# Nanobody design against a PIN domain-containing protein from Umezawaea

Target sequence: MSLPRALLLDSSFLVAYERERNPRLAQAVVVQAITTDRPLIVPALSLLAAGLHLNGHHPDLSWVLDDPAGPIDVLTLSATNALETGQQAAQADPPDLVALEVAQIVVEAAGSPIVVMTYEPKLYAGTALHVIDMQPR

Starting nanobody, numbered sequentially along the chain, as is the target: EVQLVESGGGLVQAGESLRLSCAASGSIANALSAGWYRQPPGKQREGVAAIKQDGSLVYAESVKGRFAISKANAKNTVYLQMNSLRPEDTAVYYCKVKLLSGIYWGQGTQVTVSS

Predicted complex (target, then binder):
Amino acid sequence: MSLPRALLLDSSFLVAYERERNPRLAQAVVVQAITTDRPLIVPALSLLAAGLHLNGHHPDLSWVLDDPAGPIDVLTLSATNALETGQQAAQADPPDLVALEVAQIVVEAAGSPIVVMTYEPKLYAGTALHVIDMQPR
Amino acid sequence: EVQLVESGGGLVQAGESLRLSCAASGSIANALSAGWYRQPPGKQREGVAAIKQDGSLVYAESVKGRFAISKANAKNTVYLQMNSLRPEDTAVYYCKVKLLSGIYWGQGTQVTVSS
Repeated sequence: MSLPRALLLDSSFLVAYERERNPRLAQAVVVQAITTDRPLIVPALSLLAAGLHLNGHHPDLSWVLDDPAGPIDVLTLSATNALETGQQAAQADPPDLVALEVAQIVVEAAGSPIVVMTYEPKLYAGTALHVIDMQPR
Repeated sequence: EVQLVESGGGLVQAGESLRLSCAASGSIANALSAGWYRQPPGKQREGVAAIKQDGSLVYAESVKGRFAISKANAKNTVYLQMNSLRPEDTAVYYCKVKLLSGIYWGQGTQVTVSS
């Protein structure tokens, strides 16, 4: 039996998770992943970028991440890969926090059976990552 | 692909201790999480304890202060020390490891606590 691909939630998804109200598509994706036992992963730099964008107003994210038995795992930035992540991000002009987020995902998760859930699919152009565009059709 | 094998289960009396082990066939040093679930007779599987990737530890309220989870990366093994066991701790205990490659479960080990 093949394992389902993990859903990797980038900063644009996390901002939408917090701010969407009608409909709450990002929150619905998370609920469905939980009910179908599908892995949910948040890169640490995606969480940091979302936190910066939300300017300290993230009660829904705080609630879902504060659950000690919660369904979402954070992908930490490994010491081994930190310099490589910075080198990858430096290819952007300028190398901003979004570039660092994309670089973490590429360095840490490329080649793994993950799908990036994003409202900004163009950020991943030229990568080998599988991407789902969350924008309305 | 990672295989997980639990051991250390058995029949014990209330108040006694058991140590469960979960040996992984591959590296778990960078696991997103590693932990233990249990399924009591006739009930749904429930989380017991986990180690997150940042090293933080999570316990179900019913086991706090009695159970201790640990991980030995050099041995690719997750442990659950279960102290002050109660009959309600009777369950099949499952190891679960979450990696970027997927979620992996062991086959389970039976723990039975008699009064």

No experiment stands behind the structures or binding outcomes described here; all are computed predictions.

## Candidate 1: K52Q

In the presence of K52Q, predicted binding to the target appears greatly diminished. In the starting design, K52 in the binder's CDR2 forms a salt bridge with D73, which lies on a target strand. With glutamine, the model finds no reliable placement for the binder.

Glutamine can donate hydrogen bonds, but it is shorter than lysine and uncharged. The starting arrangement therefore seems to depend on a positive group reaching D73. The starting design remains the current lead.

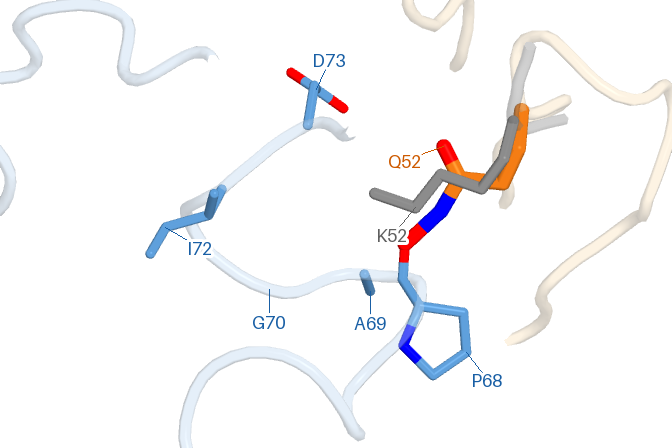
K52Q near target residues P68, A69, G70, I72 and D73, with the old side chain in gray, the new one in orange and the target's residues in blue. Dashes in these pictures mark polar contacts in a single prediction; the text follows the consensus of the predictions, so the two can differ.

## Candidate 2: S101Y

The prediction for S101Y is a probable impairment of binding. S101, in CDR3, only grazes target L3 and P113, and the tyrosine variant yields no trustworthy complex.

A residue with little contact can still be hard to replace. The large ring may crowd the target or disturb the CDR3 loop, though the contacts cannot settle which. Serine stays.

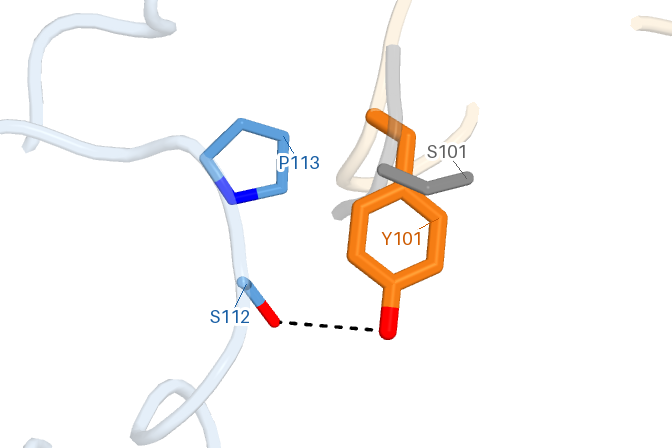
S101Y beside target residues S112 and P113.

## Candidate 3: I103V

With I103V, predicted binding comes out stronger than for the current lead. This CDR3 residue rests against P39, in a target loop, both before and after the change.

Valine keeps the branched, nonpolar character that suits a proline ring and is one carbon smaller. It may fit more comfortably, but the unchanged contact does not explain the gain. I103V becomes part of the current lead.

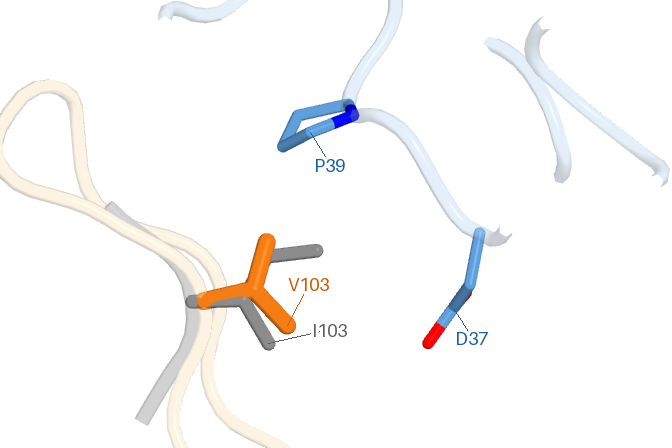
I103V with target residues D37 and P39.

## Candidate 4: K98R

Introducing K98R into the binder leaves its predicted affinity about the same. K98 in CDR3 lies against target P39 and D73 and makes a salt bridge to the latter. Arginine preserves both interactions with D73 but loses the contact with P39.

Either positive group can pair with the aspartate, which plausibly accounts for the similar result. The current lead keeps lysine.

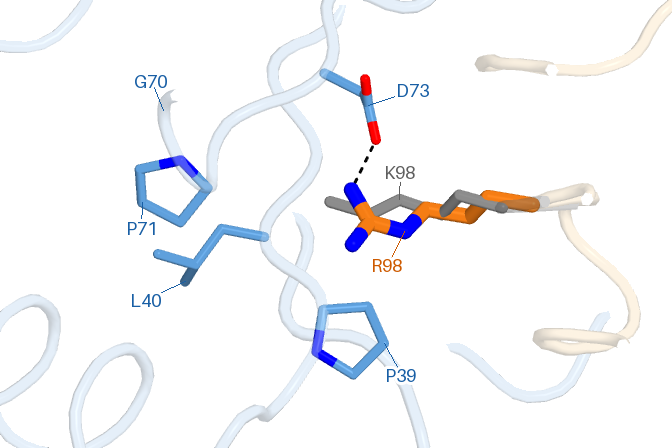
K98R among target residues P39, L40, G70, P71 and D73.

## Candidate 5: L32N

With L32N, the computed affinity of the binder falls sharply. L32 in CDR1 sits against the target's strand residues I41, D73 and L75. The asparagine variant has no dependable binding position.

I41 and L75 offer a hydrophobic surface that leucine can shield from water. An amide there would give up hydrogen bonds to water with little in return, a likely reason for the loss. Leucine is retained.

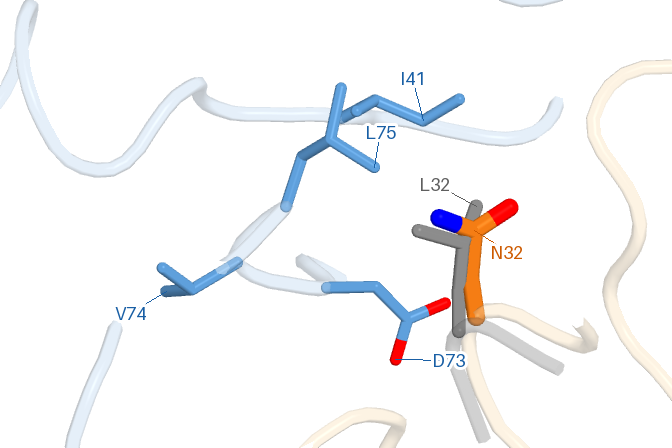
L32N facing target residues I41, D73, V74 and L75.

## Candidate 6: Y104W

In the presence of Y104W, modelled binding appears essentially unaffected. Y104 in CDR3 touches L3, near the target's N terminus, whereas tryptophan makes no lasting contact with the target.

Since the L3 contact disappears at no evident cost, it probably contributes little. The change is not carried forward.

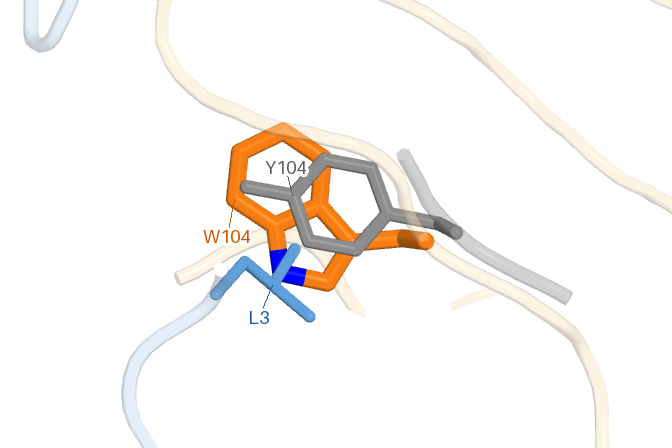
Y104W and target residue L3.

## Candidate 7: Y104F

Y104F is a probable wash for predicted binding. Phenylalanine lacks the tyrosine hydroxyl and, like tryptophan, fails to stay in contact with target L3.

Three aromatic residues now perform alike at binder position 104, suggesting that it is peripheral to the interface. Tyrosine stays.

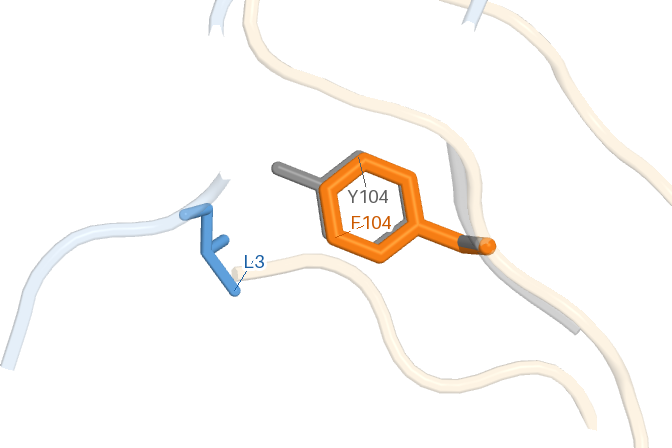
Y104F and target residue L3.

## Candidate 8: L100F

With L100F, predicted binding comes out weaker than for the current lead. L100 in CDR3 lies against target A109. Phenylalanine keeps that contact and also reaches I41, L75, S112 and I114, while the binder's framework residue W105 gains a hydrogen bond to target D37.

Elsewhere, binder L32 stops touching target L75, and binder Q53 no longer nestles against target T76. The ring suits its largely nonpolar surroundings, but accommodating it may cost more than it returns. A broader footprint for one residue does not guarantee a better interface, and the change is dropped.

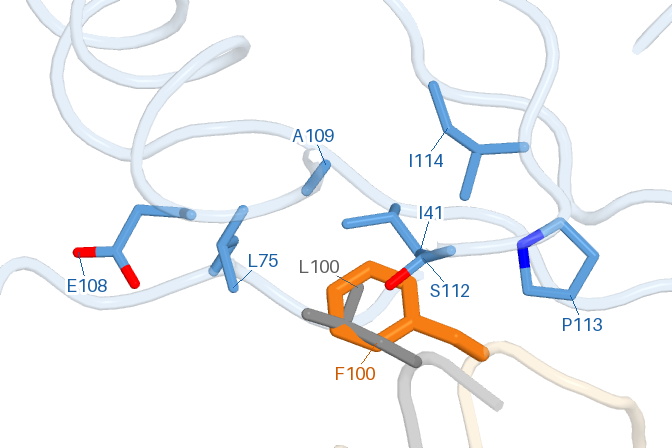
L100F among target residues I41, L75, A109, S112 and I114.

## Candidate 9: Q53I

Introducing Q53I into the binder greatly lowers its predicted affinity. Q53 in CDR2 rests on T76, in a target loop, and hydrogen bonds to both its backbone and its side chain. With isoleucine, no convincing complex emerges.

Isoleucine's side chain can make neither bond, and its branching near the backbone may also fit poorly. The current lead keeps glutamine.

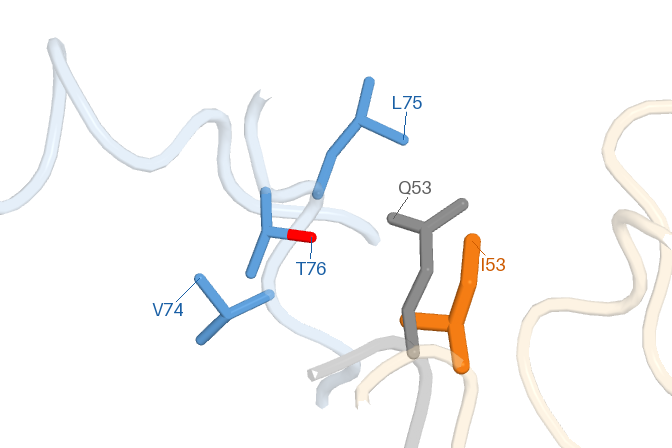
Q53I near target residues V74, L75 and T76.

## Candidate 10: L100Y

With L100Y, the predicted affinity of the binder rises. Where leucine touched target A109, tyrosine lies against the loop residues S112 and I114, and the binder shifts on the target.

In the new position, binder K98 gains hydrogen bonds to the backbone of target G70 and P71, and binder V103 forms a backbone-to-backbone hydrogen bond with target D37. In exchange, binder L32 loses target L75, and binder Q53 loses both hydrogen bonds to target T76.

Phenylalanine fared worse than leucine, so a ring alone is not enough. Tyrosine's hydroxyl may favor the shifted arrangement, although no hydrogen bond from it is evident. L100Y joins I103V in the current lead.

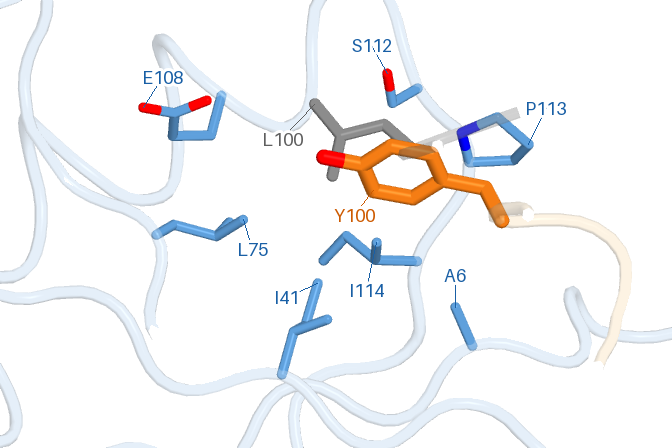
L100Y among target residues I41, L75, S112, P113 and I114.

## Candidate 11: G102I

In the presence of G102I, predicted binding appears severely diminished. G102 in CDR3 brushes target D37 and P39, and the isoleucine variant cannot be placed with confidence.

Glycine permits close approach and backbone angles that a branched residue resists. Isoleucine could collide with the target loop or distort CDR3 right beside the backbone hydrogen bond of V103. Glycine is kept.

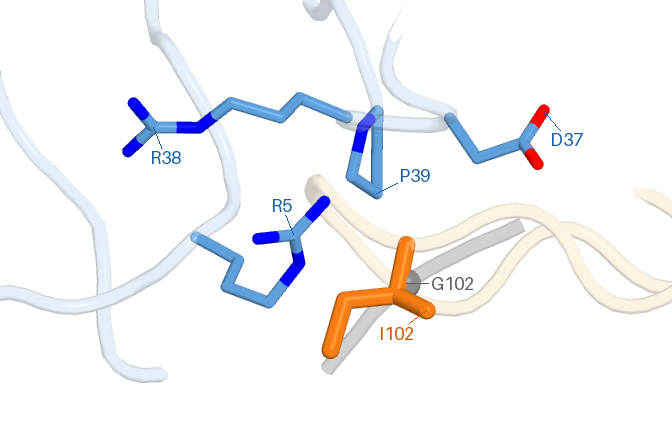
G102I laid onto the earlier design's pose, near target residues R5, D37, R38 and P39.

## Candidate 12: Y100A

For Y100A, the prediction is a probable impairment of binding, and a large one. The binder's tyrosine covers target S112 and I114, while the alanine variant has no reliable binding position.

A methyl group cannot fill the space of the ring, so the shifted arrangement appears to rely on that packing. Y100 stays.

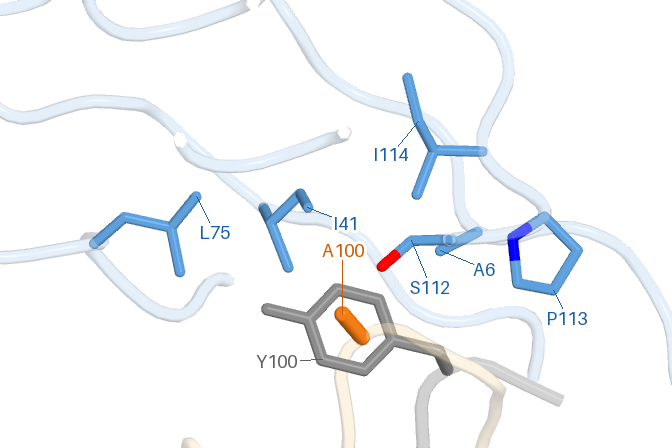
Y100A with target residues I41, L75, S112, P113 and I114.

## Candidate 13: Y100N

With Y100N, modelled binding comes out far weaker than for the current lead. Again the ring that meets target S112 and I114 is removed, and again no credible complex results.

Asparagine offers polarity without a broad surface, while phenylalanine offered the surface without polarity. Tyrosine's advantage may lie in combining a large ring with a polar tip, and it is retained.

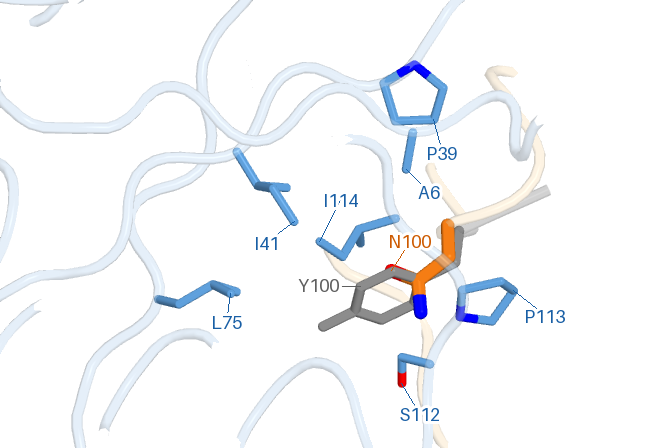
Y100N laid onto the earlier design's pose, near target residues I41, S112, P113 and I114.

## Candidate 14: V58R and K98S

Introducing V58R and K98S together greatly raises the binder's predicted affinity. In CDR2, R58 rests on target P68 just as valine did. In CDR3, S98 only skims target D73, giving up lysine's salt bridge and its hydrogen bonds to the backbone of G70 and P71. Meanwhile, binder K96 gains a hydrogen bond to the backbone of target G70, and binder Y100 extends its contact to target P113.

The small serine may let the binder settle differently, or arginine's long chain may suit P68 better. Neither change is tested alone, so the credit belongs to the pair. The salt bridge from position 98 is evidently dispensable in this combination. Both changes enter the current lead.

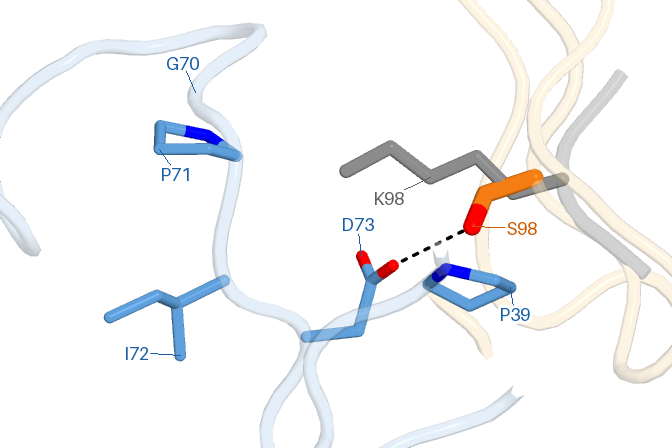
K98S near target residues P39, G70, P71, I72 and D73.

## Candidate 15: R58M

With R58M, the predicted affinity of the binder stays about where it was. Both arginine and methionine lie against target P68.

The two share a long, flexible chain, so position 58 seems to supply packing, with no need for a positive charge. This does not isolate the earlier gain, because valine is never tried alongside S98. Arginine stays.

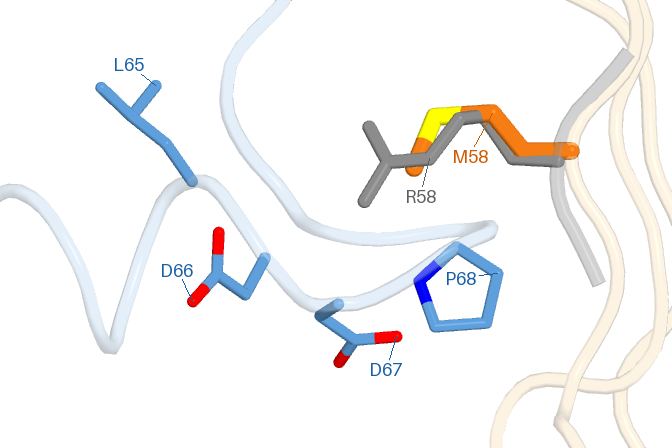
R58M beside target residues L65, D66, D67 and P68.

## The resulting design

The best design overall is candidate 14, which carries V58R, K98S, L100Y and I103V. Its interface is modelled with confidence, and it is predicted to bind far better than the starting nanobody.

Its sequence: EVQLVESGGGLVQAGESLRLSCAASGSIANALSAGWYRQPPGKQREGVAAIKQDGSLRYAESVKGRFAISKANAKNTVYLQMNSLRPEDTAVYYCKVSLYSGVYWGQGTQVTVSS

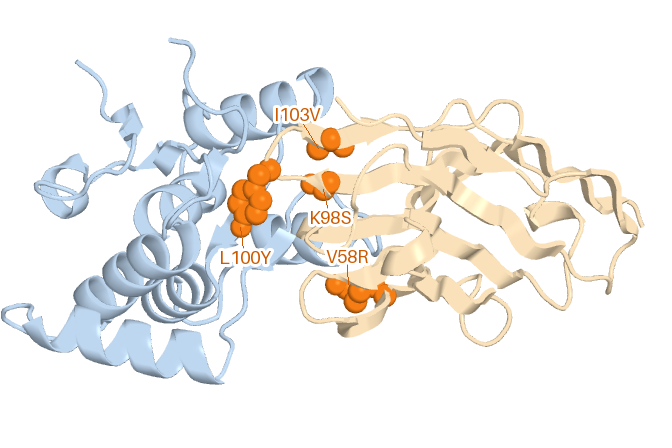
The whole final complex, with the target in pale blue, the binder in pale orange and the side chains that differ from the start as orange spheres.

## What this target wants from a binder

The predictions favor hydrophobic cover for target I41, provided by binder L32 and Y100. L32 also lies against target D73, which takes a hydrogen bond from binder S33. Y100 spreads across target S112, P113 and I114, and tyrosine is the best of the residues tried there.

Along the target loop from P68 to G70, the models favor packing combined with hydrogen bonds to the backbone. Binder A50 and framework Y37 touch A69, Y37 bonds to its backbone, and K96 bonds to the backbones of A69 and G70. Arginine or methionine at binder position 58 serves P68, with serine at 98 as part of the favored combination.

At target D37 and P39, the preference is for a compact CDR3 with G102 and V103. The valine touches both residues and bonds to D37 through its backbone, while binder W105 adds another hydrogen bond to D37.

The predictions argue against bulk at binder positions 101 and 102, a polar residue such as asparagine at 32, and alanine, asparagine or phenylalanine at 100. K52Q and Q53I are also disfavored, although both are tested before the binder shifts and neither position is among the main contacts of the final model. Position 104 tolerates all three aromatic residues tried.